Designing a minibinder against a DUF3806 domain-containing protein

A tyrosine stands among glutamates on the helical surface of a DUF3806 domain-containing protein from Burkholderiales, offering a ring for packing and a hydroxyl for hydrogen bonding. It marks the target site for a 72-residue minibinder. All structures and binding changes described here are computed predictions, not observations.

Target sequence: MTTVLQDVVNTARRAVDTFHDRSGGSLDFCESSLSMVEDMLAEASSYISEMSQPEISSLVQLLGCYVLEVARTTHGGEYAWLDEARGPVLIVGEPTTHIAIATWVKVRGRLSGDLADNIPFFYQGFADMASTLPAGKRTLFV

Starting binder: MEEEKKKELEEMIEGIERVRKKMKKRSGDVGSKAWLLLILLKIYEYHIKEHLKGAEYFRKRLEELEEMIDND

Predicted structure:
């Protein structure tokens, strides 16, 4: 049996390996690497009509888990499982705050060509709140 | 039975390497699509090697991609 933590970390590391050549090795779990994630999603979105749903889901899970692990590397927190569509969630600030982020829906949206689902922009909303941890705040970025 | 499944996996991995070589031969400076196809091959390889649900689907998908490359 693997935990949600093990599953997300392993999937994020698979993303680093899988995208290594295209990213030029720049997927280093630093927040600055998210611009590369955005660039790769933008290019892949031009070919989405040639991809099947299992292929799309695999890309979503790989890059979505990578973004989550970028968040955990900087902000800490604990993983939990939401559901098949939204995937895992990172929760920071417990017990006094509950600032959470789930990435699979946003990555799927960006891969589908929705520019409003810009990954660095979405992530920054979470990161700003995770850095301040406002008392009593309960928010899910999804 | 396990030896037969092992042989099938080895043949599928050889098929992935054949398609990978064909894709790299076509992925010049203008081949932005080629990088995505190479990434899909890594995803297929992972699922096949790990005996994950859906390996037969990715085998069929590999055949479709090879046909697409050959008919370019």
């Amino acid at each position: 049996m693997t935990t949600v933590l093990q599953d997300v970390v392993n999937t994020a590391r698979r993303a680093v390996d899988t995208f290594h050549d295209r990213s030029g090795g720049s997927l280093d779990f630093c927040e600055s690497s998210l611009s590369m994630v955005e660039d790769m999603l933008a290019e892949a979105s031009s070919y989405i009509s040639e991809m099947s749903q299992p292929e799309i889901s695999s890309l979503v899970q790989l890059l979505g888990c990578y973004v989550l692990e970028v968040a955990r590397t900087t902000h800490g927190g604990e993983y939990a499982w939401l559901d098949e569509a939204r995937g895992p969630v990172l929760i920071v600030g417990e017990p006094t705050t509950h600032i959470a982020i789930a990435t699979w829906v946003k990555v799927r949206g960006r891969l589908s060509g929705d520019l409003a689902d810009n990954i660095p922009f979405f992530y920054q909303g979470f990161a700003d709140m995770a850095s301040t941890l406002p008392a009593g705040k309960r928010t899910l970025f999804v | 039975m396990e030896e037969e499944k092992k042989k099938e996996l080895e043949e599928m991995i050889e098929g992935i390497e054949r398609v990978r070589k064909k894709m790299k031969k076509r992925s010049g400076d203008v081949g932005s699509k080629a990088w995505l196809l190479l990434i899909l091959l890594k995803i297929y390889e992972y699922h096949i090697k790990e005996h994950l649900k859906g390996a037969e689907y990715f085998r069929k998908r590999l055949e479709e991609l090879e046909e697409m490359i050959d008919n370019d």

The binder initially meets the target through its second helix. Binder K33 and L36 lie against that tyrosine, Y47, while binder W35 nestles among target F19, R22, M40, E43 and A44. Each step mutates the working design, the best so far, and is compared with it.

Step 1. I39->A trims a binder isoleucine that rests on target T18 and F19. In this variant, the predicted interaction is strengthened, and the mutation is carried forward. Alanine keeps both contacts, binder L38 and K42 reach target D21, and binder I43 trades target L59 for T18. The smaller side chain probably lets the helix settle closer.

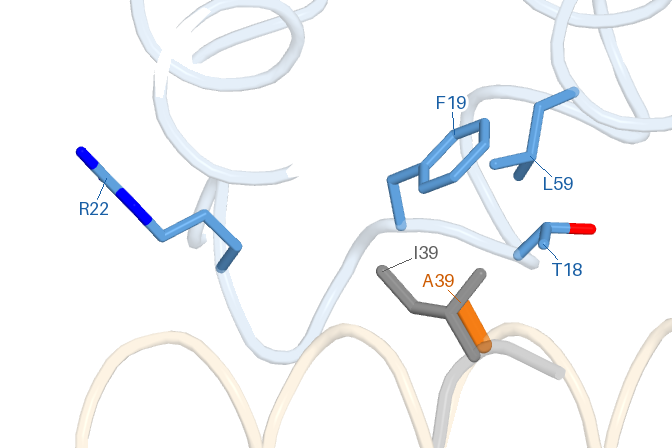
Binder I39->A beside target T18, F19, R22 and L59, with the old side chain gray, the new one orange and target residues blue. Each close-up shows one of several predicted models, with close polar atoms joined by dashes; only those that persist from model to model count as bonds in the text.

Step 2. K33->R replaces a binder lysine that lies against target Y47 and pairs with E50. The change is predicted to be about neutral for binding and is not kept. Arginine makes the same contacts, suggesting that either long, positive side chain serves here.

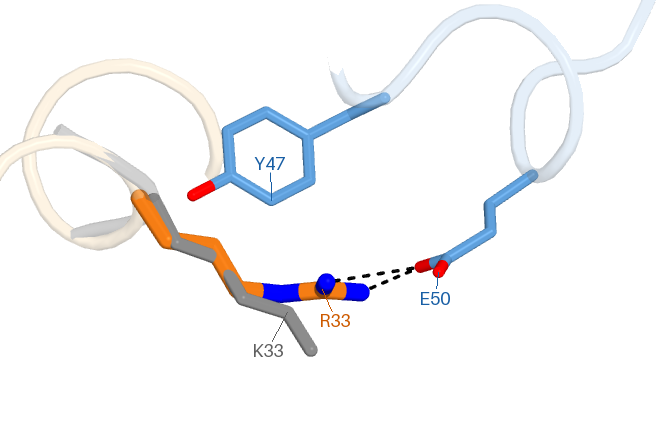
Binder K33->R with target Y47 and E50.

Step 3. L40->I/K42->R alters a binder leucine touching target E55 and a lysine engaging target T18, D21 and the D17 backbone. The pair leaves computed affinity essentially unaltered, and the working design stands. Isoleucine still meets E55, while arginine retains the D21 salt bridge and moves its hydrogen bond to the T18 backbone, apparently an even exchange.

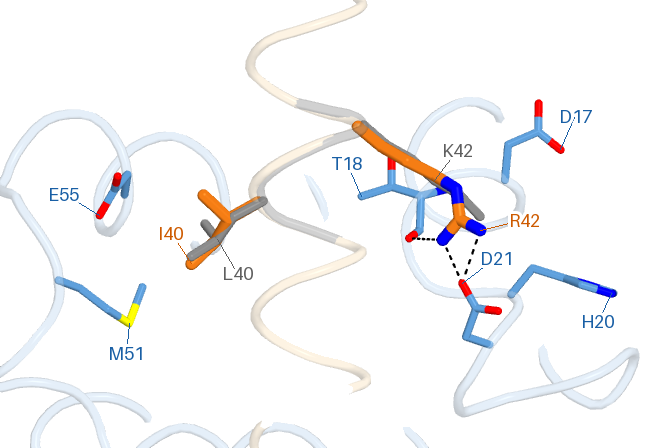
Binder L40->I/K42->R near target D17, T18, D21 and E55.

Step 4. A39->L enlarges the binder alanine facing target T18 and F19. The modelled interaction is greatly weakened, and alanine stays. No reliable binding arrangement emerges. Since the equally large isoleucine fits in the starting design, this space seems sensitive to side-chain shape as well as volume.

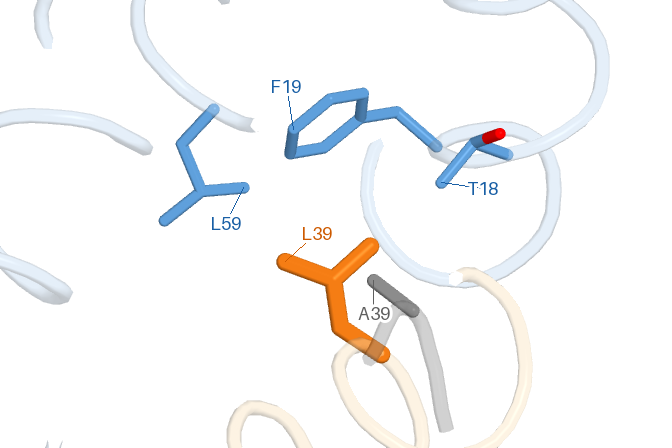
Binder A39->L with target T18, F19 and L59.

Step 5. L38->V/R61->K changes a binder leucine against target D21 and an arginine bonded to target E55 and the E50 backbone. The change is roughly neutral for predicted binding and is set aside. Valine only grazes D21, lysine finds no lasting partner, and binder K42 loses its D21 salt bridge. These contacts appear dispensable in this pose.

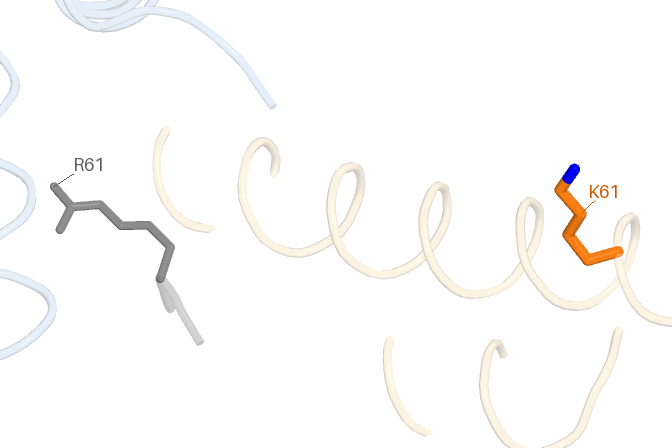
Binder R61->K, with the old binder superimposed on the new pose.

Step 6. L36->I/I43->K replaces a binder leucine contacting target A44 and Y47 and an isoleucine contacting target T18, S58 and L62. Together they sharply decrease expected affinity, and neither is kept. The binder can no longer be placed with confidence. Burying a charge beside L62 is a plausible cause, but altered branching at position 36 could also contribute.

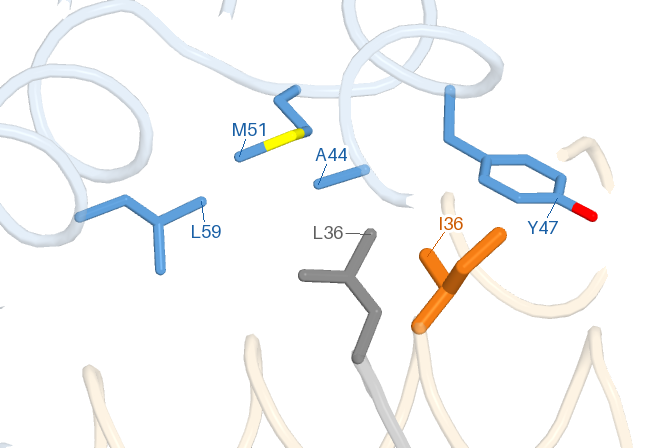
Binder L36->I, overlaid on the earlier design's pose, with target A44, Y47, M51 and L59.

Step 7. A39->F/Y57->I mutates the binder alanine over target T18 and F19 and a tyrosine that brushes target S52 and P54. The predicted interaction is much weaker, so the working design stands. The variant has no well-defined pose. Crowding by phenylalanine would agree with step 4, although the two mutations are not separated.

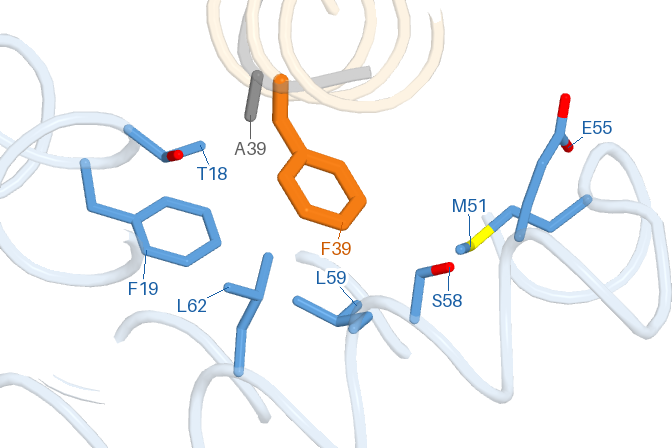
Binder A39->F amid target residues including T18, F19, L59 and L62.

Step 8. Y46->H exchanges the binder tyrosine lying against target R14 for a smaller ring. The change is computed to be nearly neutral for binding, and tyrosine remains. Histidine also rests on R14, so either ring seems to offer a comparable surface in this setting.

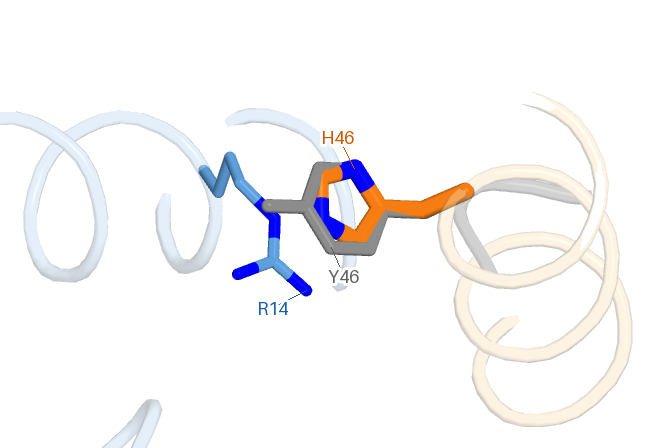
Binder Y46->H with target R14.

Step 9. A34->K puts a charge on the binder's second helix, where alanine has no persistent target contact. The mutation increases predicted affinity and joins the working design. Lysine has no persistent partner either, so the contacts do not explain the gain.

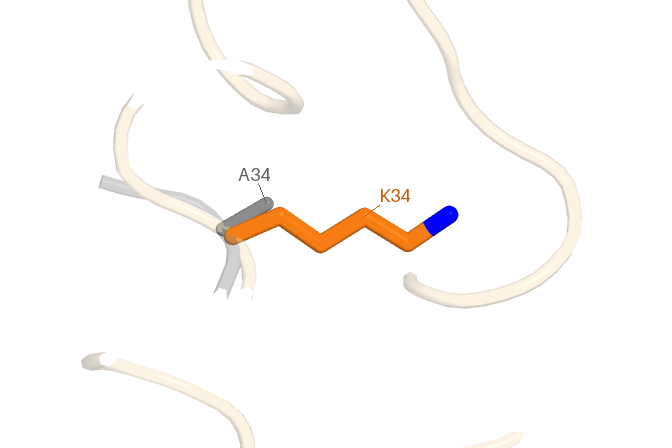
Close-up of binder A34->K.

Step 10. K42->H/Y46->Q replaces the binder lysine engaging target T18, D21 and the D17 backbone, and the tyrosine on target R14. In this variant, the modelled interaction is greatly strengthened, and both mutations are adopted. Histidine touches and hydrogen-bonds to T18, while glutamine stays against R14. The pose shifts, bringing E8 of the binder's first helix onto target P54, and binder M12 onto P54 and E55. Binder K33 loses its salt bridge to target E50, and binder Y44 its hydrogen bond to E55. The new packing may outweigh these polar links, whose partners can bond to water instead. Neither mutation can be credited alone.

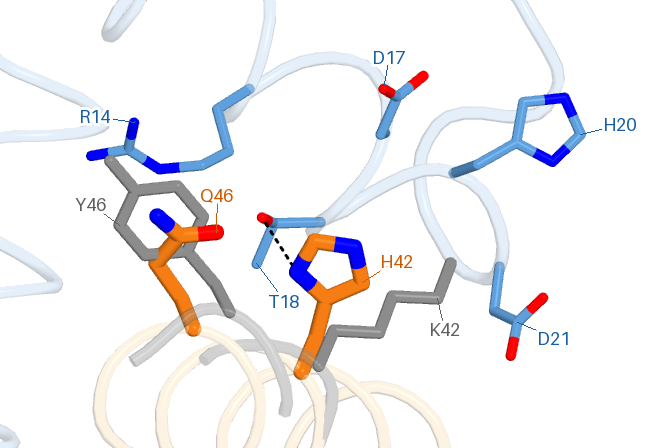
Binder K42->H/Y46->Q near target R14, D17, T18 and D21.

Step 11. K33->R/Q46->H alters the binder lysine on target Y47 and the glutamine on target R14. The change badly hurts predicted binding and is dropped. Both contacts survive and arginine pairs with target E50, but the pose moves, taking binder E8 and M12 off the target. The salt bridge apparently cannot compensate.

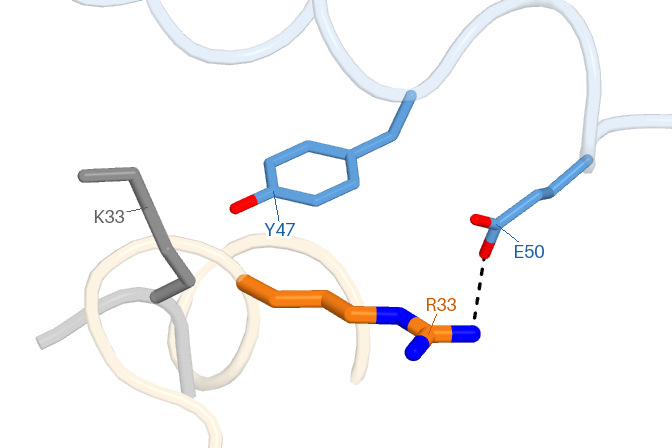
Binder K33->R beside target Y47 and E50.

Step 12. L38->F substitutes a ring for the binder leucine resting on target D21. Computed affinity decreases steeply, and leucine is retained. Phenylalanine finds no stable contact, and the binder shifts, regaining the polar links to target E50 and E55 but losing its E8 and M12 packing. The rigid ring may fit poorly beside D21.

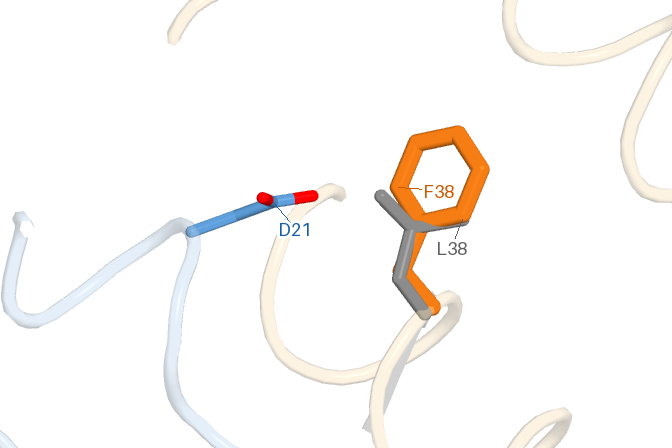
Binder L38->F with target D21.

Step 13. Q46->H changes only the binder glutamine against target R14. The predicted interaction is greatly weakened, and glutamine stays. Histidine still touches R14, yet the pose shifts and binder E8 and M12 disengage. This mutation could therefore account for step 11. Although histidine matches tyrosine in step 8, flexible glutamine seems better suited to the newer pose.

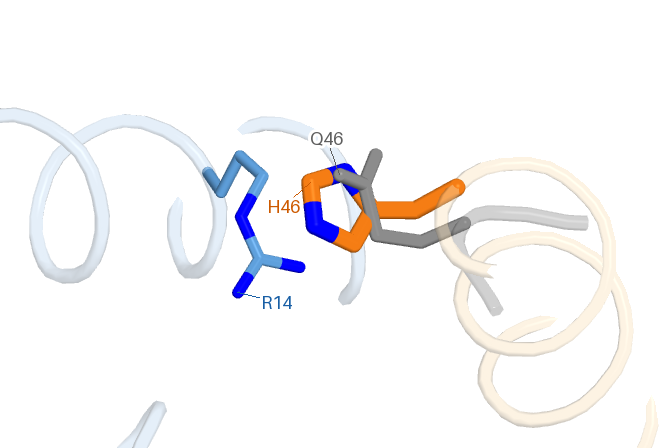
Binder Q46->H with target R14.

Step 14. L38->R/H42->K replaces the binder leucine on target D21 and the histidine bonded to target T18. The change is expected to hurt binding severely and is not adopted. Arginine lies against D21, while lysine touches T18 but bonds to the target D17 backbone. The binder moves and loses its E8 and M12 contacts, a likely cost that either mutation could cause.

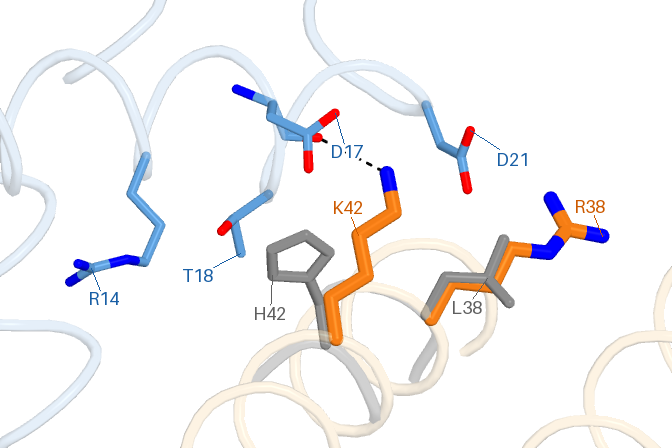
Binder L38->R/H42->K near target R14, D17, T18 and D21.

Step 15. L40->I moves the branch point of a binder leucine now touching target E55 and L59. The mutation greatly decreases predicted affinity, so leucine remains. Isoleucine keeps E55 but misses L59, and binder E8 and M12 lift away as the pose shifts. The same mutation is tolerated within step 3, suggesting that leucine's shape matters once it reaches L59.

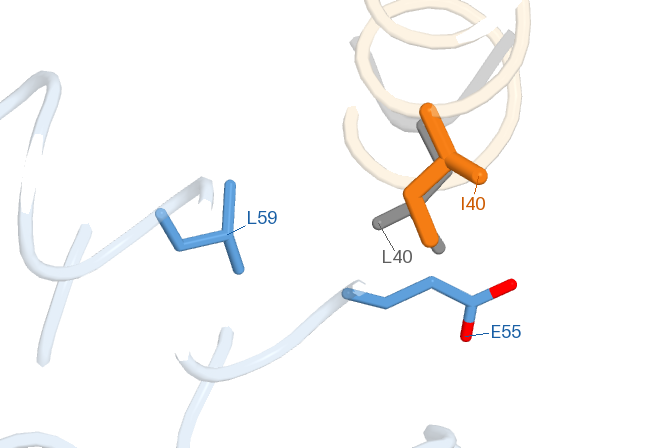
Binder L40->I with target E55 and L59.

Step 16. H42->K/Y44->F mutates the binder histidine on target T18 and a tyrosine now lacking a regular target contact. The modelled interaction is much weaker, and both are discarded. Lysine again bonds to the target D17 backbone, phenylalanine stays unengaged, and the shifted binder loses its E8 and M12 packing. With step 14, this points toward a role for histidine, though H42->K is never tested alone.

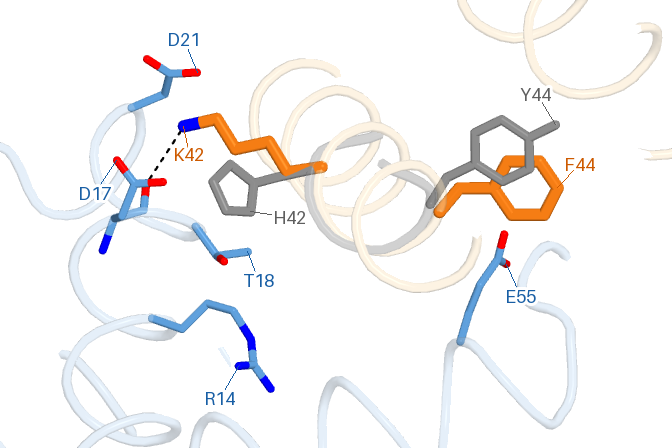
Binder H42->K/Y44->F near target D17, T18, D21 and E55.

Step 17. K22->N shortens a lysine on the binder's first helix that touches target Y47, hydrogen-bonds to S49 and pairs with E50. The change is about neutral for predicted binding, and the working design stands. Asparagine lies against Y47 and E50 without either polar bond, suggesting that those bonds add little.

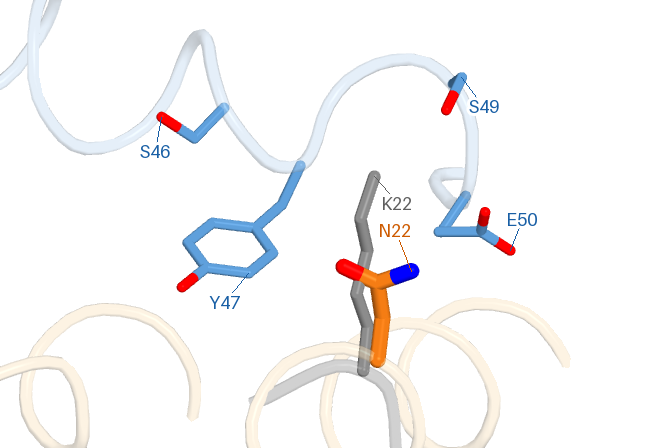
Binder K22->N with target S46, Y47, S49 and E50.

The best design overall comes from step 10 and carries A34->K/I39->A/K42->H/Y46->Q. It is predicted to bind far better than the starting binder, with a confidently modelled interface.

Final binder: MEEEKKKELEEMIEGIERVRKKMKKRSGDVGSKKWLLLALLHIYEQHIKEHLKGAEYFRKRLEELEEMIDND

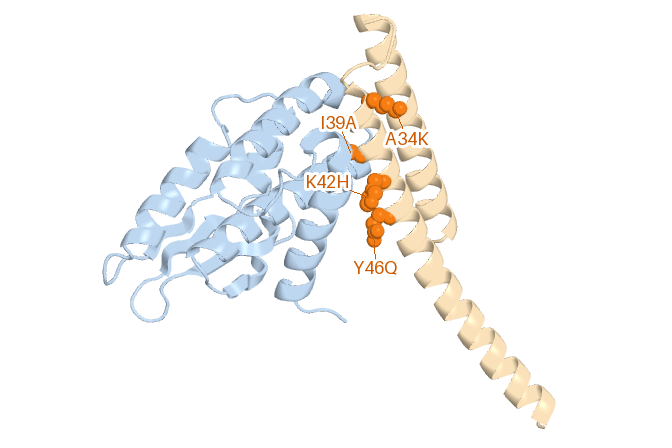
The whole final complex, with the target pale blue, the binder pale orange and side chains that differ from the start as orange spheres.

The predictions favor a binder that lays two helices on this target. On the second, binder W35, L36, L40 and I43 supply nonpolar packing across target F19, M40, Y47, L59 and L62, although only L40 is tested alone. Binder position 39 is best kept small over target T18 and F19, and leucine suits position 38 beside target D21. Histidine at 42, bonded to target T18, is favored together with glutamine at 46 against target R14. Lysine at 34 is preferred for reasons unexplained.

On the first helix, binder E8 and M12 cover target P54, while binder V19, K22, M23 and R26 surround target Y47. The predictions argue against leucine or probably anything bulkier at 39, and tentatively against a charge at 43. In the final pose they also disfavor phenylalanine at 38, isoleucine at 40 and histidine at 46. Every variant that gives up the packing on target P54 is predicted to bind far worse, even when it gains a salt bridge or hydrogen bond elsewhere.